Q: Here is a minibinder designed against gamma-glutamylcyclotransferase from Mucilaginibacter.

Target: MRLIRTSAYLCFYNLMETASAYLFVYGTLLLPTNQFGRYLNVHCKPVASAKFKGRLYDIGEYPGALADDSANTYVYGSIYLMDDASTVLQVLDDYEGIGPNDPLPHEYIRTLLNVETESGSVNCWIYFYALPVDQHHQIPGGDYIQYLSNQSA

Starting design: DNDESEEARRADLRRQAVRYYNRIQRAIEMLREGDNSPEETAEIIMKIAILAKKLYRILAQMQ

The two are predicted to dock like this:
């Protein structure tokens, strides 16, 4: 039965897309002047400041992060609760260049990671940088918003 | 205050423009270096066109 297999595939796909309602944001989506940052503020609620062990890079006008359990550094950001995770993630995938209309190779990959808050660990969706970083400058503080404010001095 | 807000807006528009520009450049590289079928080539060209439209909208806001 073709309809039964199609239903099972859609059910499985929806489960994967909504494995967490939480999104960790560390970059341009935090900017109030960004169209998709404004979208985030309409469709998501701020939950907590958070961090994960990793490295943050200046890609050129926007950042990219890598998780790295061996790093001496953290990537800092904020957790948001999405009102409709499937819909919100589809919109943000388009912004981050990993949607169905975006050519390969994708600059980011979206995956789940446990991030640290004052109240404990939260399993969040994160957009990690997926291309080589060897030509990019590591942001030593791991905080993109602070990095931008220091550059405007 | 309006000058600082406008400066922040333009900086963010520039960031968005650079994101789309870089995606277009990577897609063009795939056209040059990839072993693409005619169907794959057409798909990449269509995706570049979509990205170019997004870039145009950003640049129009910077005028």
């Amino acid at each position: 039965m073709r309809l039964i297999r199609t239903s099972a595939y859609l059910c499985f796909y929806n489960l994967m897309e909504t494995a967490s309602a939480y999104l960790f944001v560390y970059g341009t989506l935090l900017l109030p002047t960004n169209q998709f940052g404004r979208y985030l503020n309409v469709h998501c609620k701020p939950v907590a400041s958070a961090k994960f062990k990793g490295r943050l890079y200046d890609i050129g006008e926007y950042p990219g992060a890598l998780a790295d359990d061996s790093a001496n550094t953290y990537v800092y950001g904020s957790i948001y609760l999405m009102d409709d995770a499937s819909t919100v993630l589809q919109v943000l995938d388009d912004y981050e260049g990993i949607g169905p209309n975006d050519p390969l190779p994708h600059e980011y990959i979206r995956t789940l990671l446990n991030v640290e808050t004052e109240s404990g660990s939260v399993n969040c969706w994160i957009y990690f940088y997926a291309l080589p970083v060897d030509q990019h400058h590591q942001i030593p503080g791991g905080d993109y918003i602070q990095y931008l404010s220091n550059q405007s001095a | 205050d309006n000058d600082e807000s406008e400066e922040a807006r333009r900086a963010d528009l520039r960031r968005q423009a650079v994101r789309y520009y870089n995606r277009i450049q990577r897609a063009i590289e795939m056209l040059r270096e990839g072993d693409n079928s005619p169907e794959e080539t057409a798909e990449i060209i269509m995706k570049i066109a979509i990205l170019a439209k997004k870039l145009y909208r950003i640049l129009a806001q910077m005028q």

How does it sit?

A: Its first helix runs from the target's Thr33 past Glu61, Tyr62 and Tyr95 to Glu107. Its second meets target Asp94 and the loop from Asn101 to Pro103. All structures and outcomes here are computed, not measured. Each variant is compared with the baseline, the best design so far.

Q: Take aspartate in place of Arg23, histidine in place of Arg26 and arginine in place of Lys47. The original residues respectively pair with target Asp102, pair with Glu107 and lie along the Asn101 loop. Gain, loss or neutral for binding?

A: A large predicted loss, with no reliable pose. Giving up salt bridges and putting an acid near target Asp102 probably both hurt.

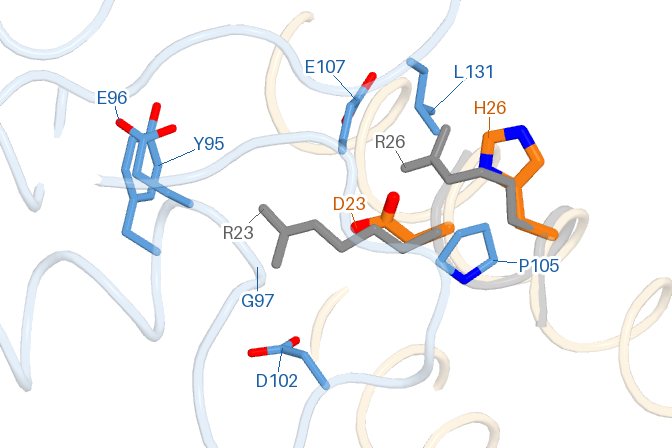
Aspartate in place of Arg23 and histidine in place of Arg26, overlaid on the baseline pose near target Asp102 and Glu107, with old side chains gray, new ones orange and target residues blue. Each close-up shows one of several predicted models, with close polar atoms joined by dashes; the text goes by what most predictions agree on, which may be fewer bonds.

Q: Next is tyrosine in place of Arg19, which pairs with target Glu96 and touches Tyr62 and Tyr95, plus isoleucine in place of Lys47, beside target Asp102. A stronger or weaker candidate?

A: Much weaker, it seems; the model cannot place it confidently. A stiff ring may fit poorly between the target's tyrosines, though either mutation could be responsible.

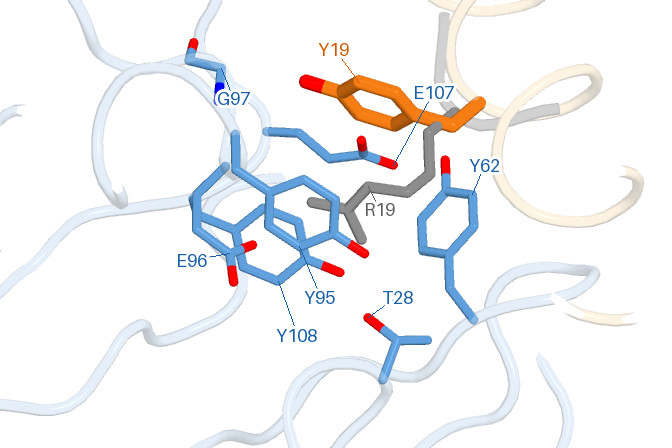
Tyrosine in place of Arg19, overlaid on the baseline pose near target Tyr62 and Tyr95.

Q: Can I order asparagine in place of Asp12, which hydrogen-bonds to target Asn34, with aspartate in place of Arg19, target Glu96's partner, without losing binding?

A: No, predicted binding drops sharply and the pose is uncertain. Aspartate at 19 would plausibly repel target Glu96.

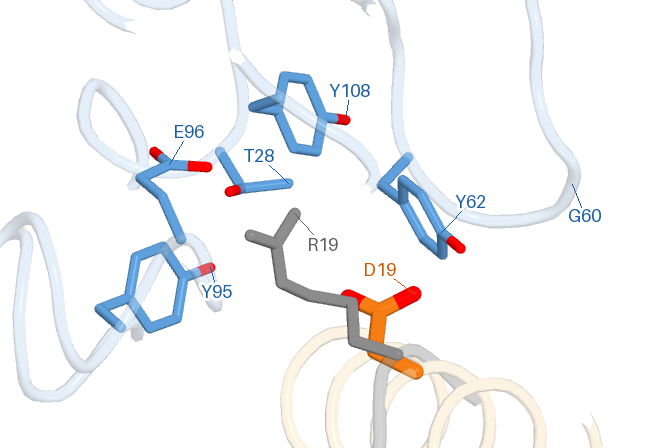
Aspartate in place of Arg19, overlaid on the baseline pose near target Tyr95 and Glu96.

Q: Asn22 hydrogen-bonds to target Tyr62, and Ile50 rests against target Asn101. How does glutamate in place of each affect the favourability of binding?

A: It goes far down in the prediction, leaving no dependable pose. Extra negative charge probably suits this acidic surface badly.

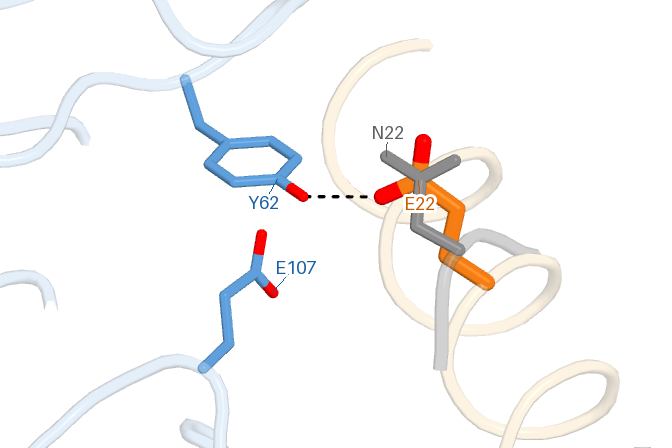
Glutamate in place of Asn22, with target Tyr62 and Glu107.

Q: Characterise tyrosine in place of Arg15, threonine in place of Val18 and tyrosine in place of Ile50. Currently Arg15 and Val18 touch target Glu61, and Ile50 touches target Asn101.

A: Severely impaired predicted binding, with no settled placement. Removing positive charge near target Glu61 may matter, as may the bulky rings.

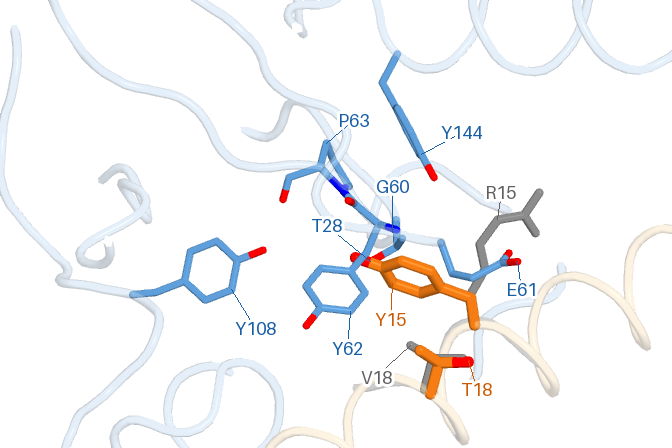
Tyrosine in place of Arg15 and threonine in place of Val18, overlaid on the baseline pose near target Glu61 and Tyr62.

Q: I'm curious about threonine in place of Asp12, histidine in place of Arg14 and glutamine in place of Arg19. The originals respectively bond to target Asn34, graze Glu61 and pair with Glu96. Is the target held more firmly?

A: No, far less firmly in the model, which finds no convincing pose. Polar contacts may be lost with nothing to compensate.

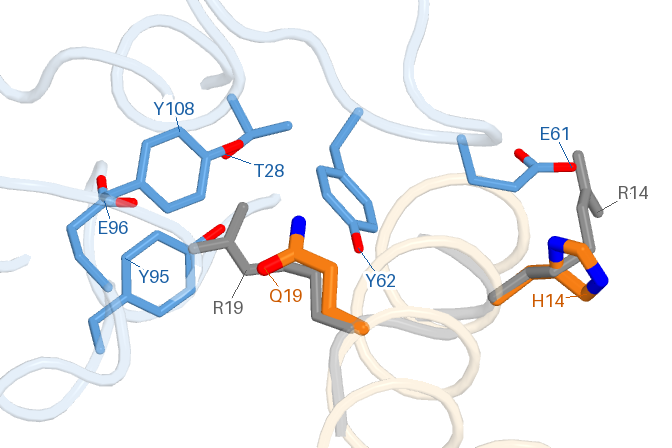
Glutamine in place of Arg19 and histidine in place of Arg14, overlaid on the baseline pose near target Glu61 and Glu96.

Q: Consider glutamate in place of Asp12, beside target Asn34, and lysine in place of Arg19, which bonds to target Glu96 and Tyr95's backbone. Gain, loss or neutral?

A: A predicted loss. Glu12 keeps the bond to target Asn34, and Lys19 still pairs with Glu96 but loses Tyr95. The binder's Arg15 and Met30 also shed packing. Preserving charge is apparently not enough.

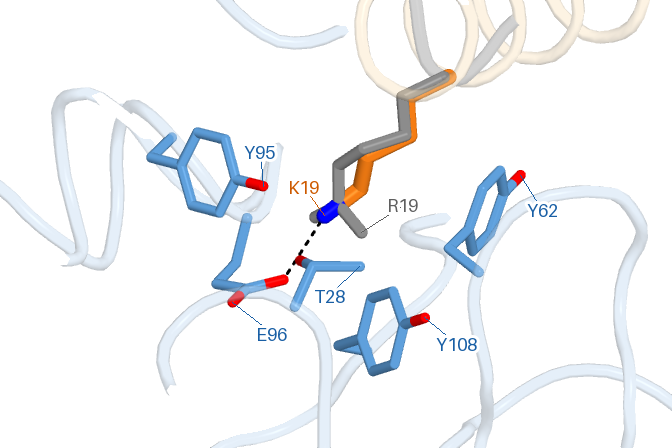
Lysine in place of Arg19, with target Tyr62, Tyr95 and Glu96.

Q: Now histidine in place of Arg14, isoleucine in place of Arg26 and tyrosine in place of Lys54. The first original brushes target Glu61; the others pair with target Glu107 and Asp94. Stronger or weaker?

A: Much weaker, by prediction, and without a trustworthy pose. The new side chains cannot reproduce those salt bridges, a likely cause.

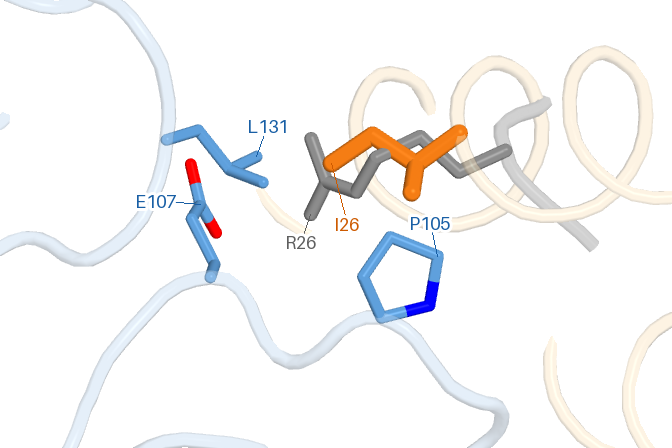
Isoleucine in place of Arg26, with target Pro105, Glu107 and Leu131.

Q: Is it safe to order asparagine in place of Ala8, which skims target Thr33, with phenylalanine in place of Arg26, which contacts target Glu107 and Leu131?

A: No, binding is expected to fall steeply, and no clear pose emerges. Ala8 is peripheral, so suspicion falls on position 26, where a ring offers packing but no charge for target Glu107.

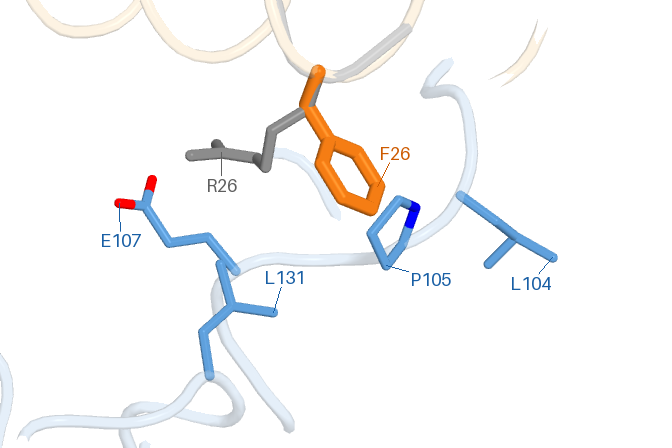
Phenylalanine in place of Arg26, overlaid on the baseline pose near target Glu107 and Leu131.

Q: Asn22 bonds to target Tyr62, and Arg23 to target Asp102 and Tyr95's backbone. How does favourability respond to glutamine in place of Asn22 and phenylalanine in place of Arg23?

A: Computed favourability goes down sharply, and the placement is doubtful. Phenylalanine can make neither of Arg23's polar links, which may explain it.

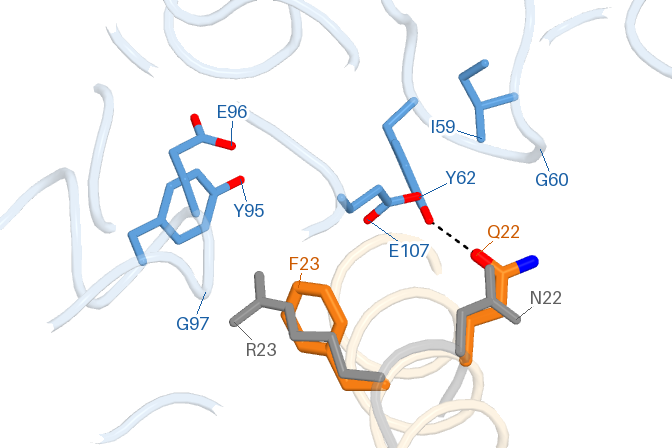
Phenylalanine in place of Arg23 and glutamine in place of Asn22, with target Tyr62 and Tyr95.

Q: Characterise leucine in place of Arg9, glutamate in place of Arg23 and histidine in place of Arg26. Arg9 only grazes target Thr33; the others pair with target Asp102 and Glu107.

A: Greatly impaired predicted binding, with the pose unresolved. Glutamate probably faces the same repulsion as aspartate at 23, but both come with His26, so the blame cannot be divided.

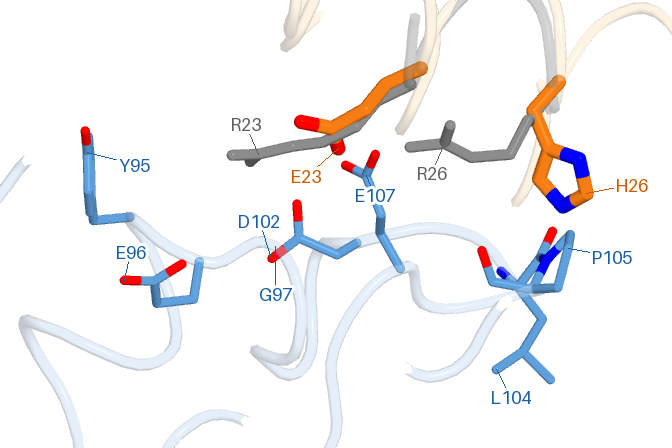
Glutamate in place of Arg23 and histidine in place of Arg26, overlaid on the baseline pose near target Asp102 and Glu107.

Q: Does arginine in place of Val18, which touches target Glu61, with histidine in place of Arg23, target Asp102's partner, hold the target more firmly?

A: No, much less firmly in the prediction, with no credible pose. Histidine is shorter and mostly neutral, and adding charge at 18 apparently cannot compensate.

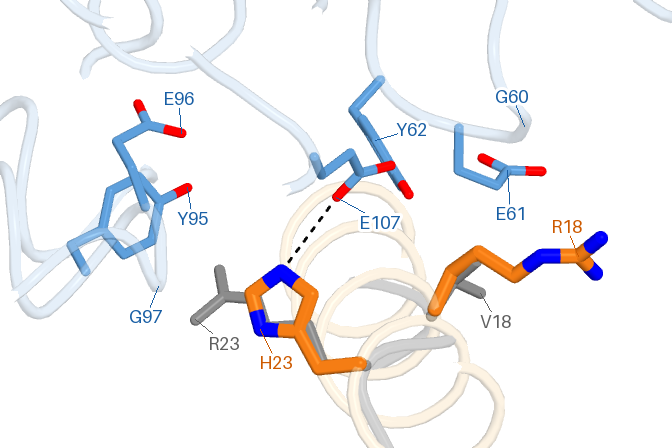
Histidine in place of Arg23 and arginine in place of Val18, with target Glu61 and Tyr95.

Q: Label glutamate in place of Arg19, serine in place of Arg23 and glutamine in place of Lys54. The originals pair with target Glu96, Asp102 and Asp94, respectively.

A: A heavy predicted loss; the model settles on no arrangement. Stripping those acids of their partners while adding another acid is the likely reason.

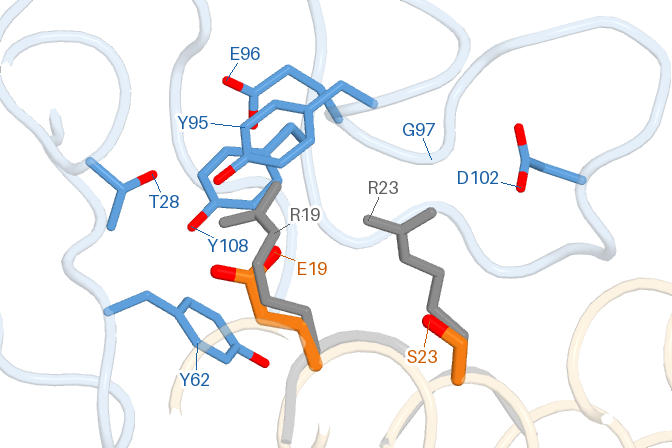
Glutamate in place of Arg19 and serine in place of Arg23, overlaid on the baseline pose near target Glu96 and Asp102.

Q: Take arginine in place of Asn22, which bonds to target Tyr62, and lysine in place of Glu29, which has no lasting target contact. Stronger or weaker?

A: Stronger, the prediction suggests, and both mutations enter the baseline. Arg22 keeps the bond to target Tyr62, packs against it and reaches Gly60's backbone. Binder Asp12 trades its bond to target Asn34 for Gln35's backbone, binder Gln16 also bonds to Gln35, and binder Arg15 loses some packing. Arginine's reach plausibly helps, though Lys29, still making no steady contact, may contribute through overall charge.

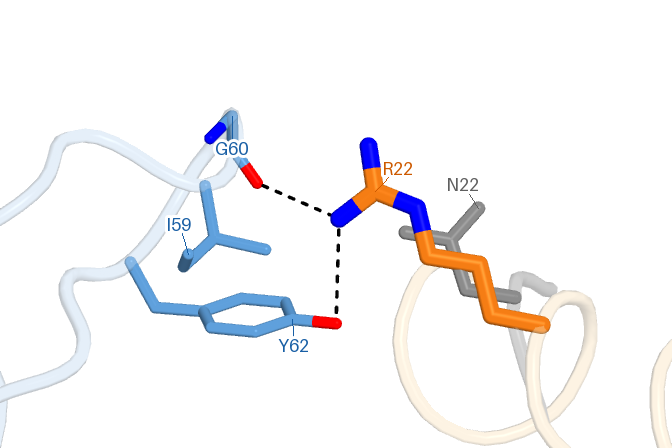
Arginine in place of Asn22, with target Ile59, Gly60 and Tyr62.

Q: Can I safely order phenylalanine in place of Arg22, which bonds to target Gly60 and Tyr62, with histidine in place of Leu51, which rests on target Pro103?

A: No, expected binding drops greatly, and the pose becomes unreliable. Phenylalanine cannot donate Arg22's hydrogen bonds, though His51 may also fit badly.

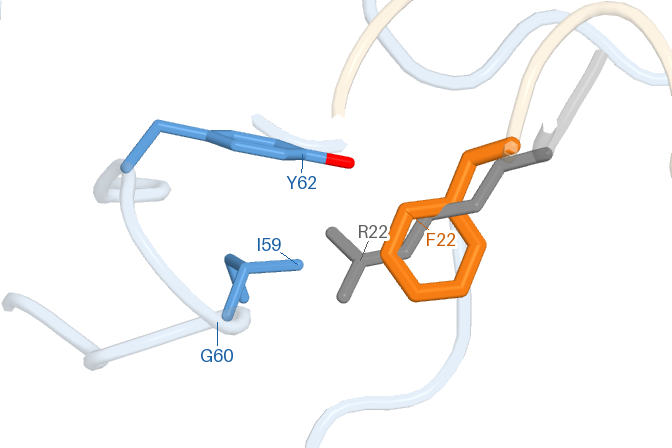
Phenylalanine in place of Arg22, with target Ile59, Gly60 and Tyr62.

Q: Asp12 now bonds to target Gln35's backbone, and Lys47 touches target Asn101 and Pro103. How do tyrosine in place of Asp12 and histidine in place of Lys47 affect favourability?

A: It falls a long way in the model, with no firm placement. Tyrosine may be too large for that backbone bond, and histidine may lack lysine's reach.

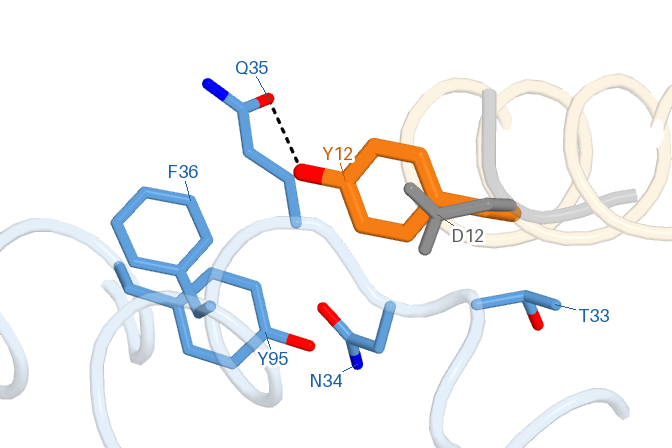
Tyrosine in place of Asp12, with target Asn34, Gln35 and Phe36.

Q: Characterise methionine in place of Arg19, which pairs with target Glu96 and touches Tyr62 and Tyr95, together with asparagine in place of Leu51, against target Pro103.

A: Improved predicted binding, so both join the baseline. Met19 gives up the salt bridge but packs against target Tyr95. Asn51 hydrogen-bonds to target Asp102 and Asn101's backbone, and binder Arg23, Arg26 and Lys47 gain contacts along that loop. Flexible, nonpolar methionine may suit the aromatic patch while asparagine secures the loop, but neither is tested alone.

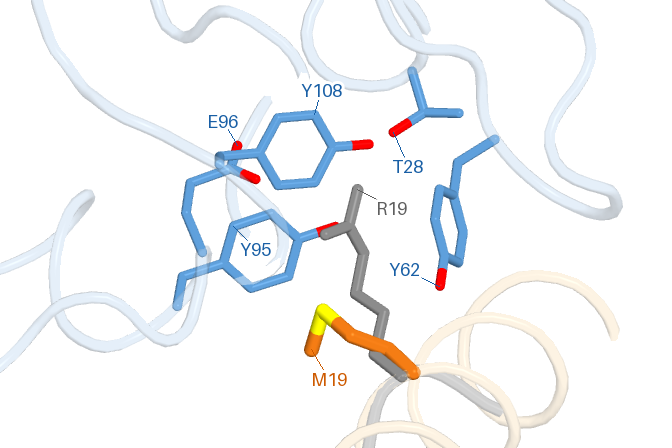
Methionine in place of Arg19, with target Tyr62, Tyr95 and Glu96.

Q: Consider serine in place of Asn2, leucine in place of Tyr20 and valine in place of Met30. The first two originals have no persistent target contact, and Met30 grazes target Leu104 and Pro105. Is the target bound more firmly?

A: Yes, more firmly by prediction, and all are kept. Ser2 and Leu20 make no steady contact, and Val30 only brushes the same residues. Binder Met19 now also touches target Tyr62, but the contacts do not clearly explain the gain.

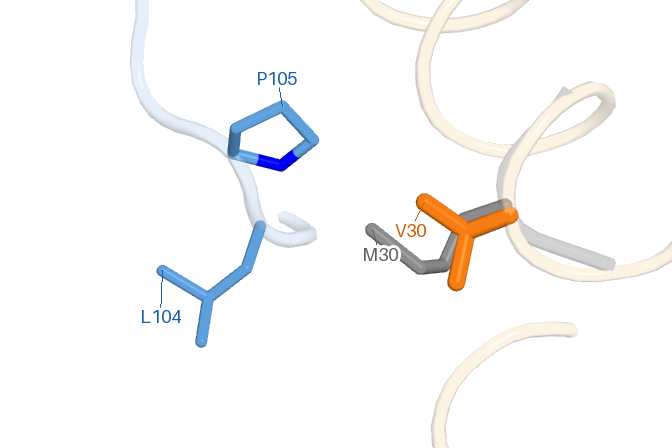
Valine in place of Met30, with target Leu104 and Pro105.

Q: Which design is best overall?

A: That last variant, whose interface is confidently modelled and whose predicted binding far exceeds the start's.

Final design: DSDESEEARRADLRRQAVMLYRRIQRAIKVLREGDNSPEETAEIIMKIAINAKKLYRILAQMQ

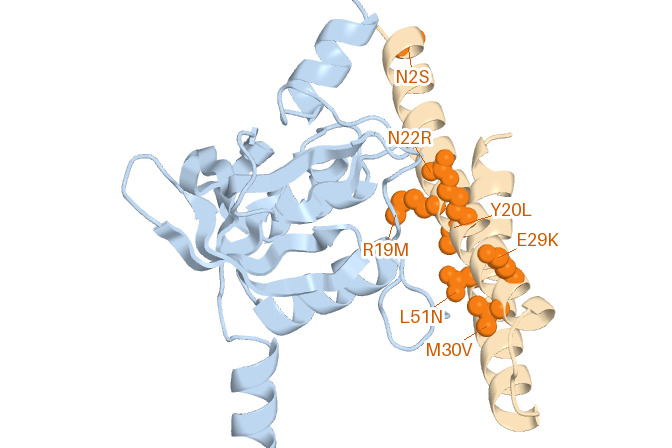
The final complex, with the target pale blue, the binder pale orange and side chains that differ from the start as orange spheres.

Q: What does this target want from a binder?

A: The predictions favour positive side chains facing its acids: binder Arg14 and Arg15 at target Glu61, Arg23 at Asp102, Arg26 at Glu107, and Lys54 at Asp94. They also favour hydrogen bonds to its backbone, from binder Arg22 to target Ile59 and Gly60, Asn51 to Asn101, and Asp12 to Gln35. Binder position 19 can do without a charge, with methionine lying against target Tyr62 and Tyr95, while binder Lys47 and Ile50 line the target's Asn101 loop.

The predictions disfavour acids at binder positions 19, 22 and 23, aromatic rings at those positions or 26, and any tested replacement of Arg23 or Arg26. Every variant combines mutations, so these preferences for single positions remain inferences.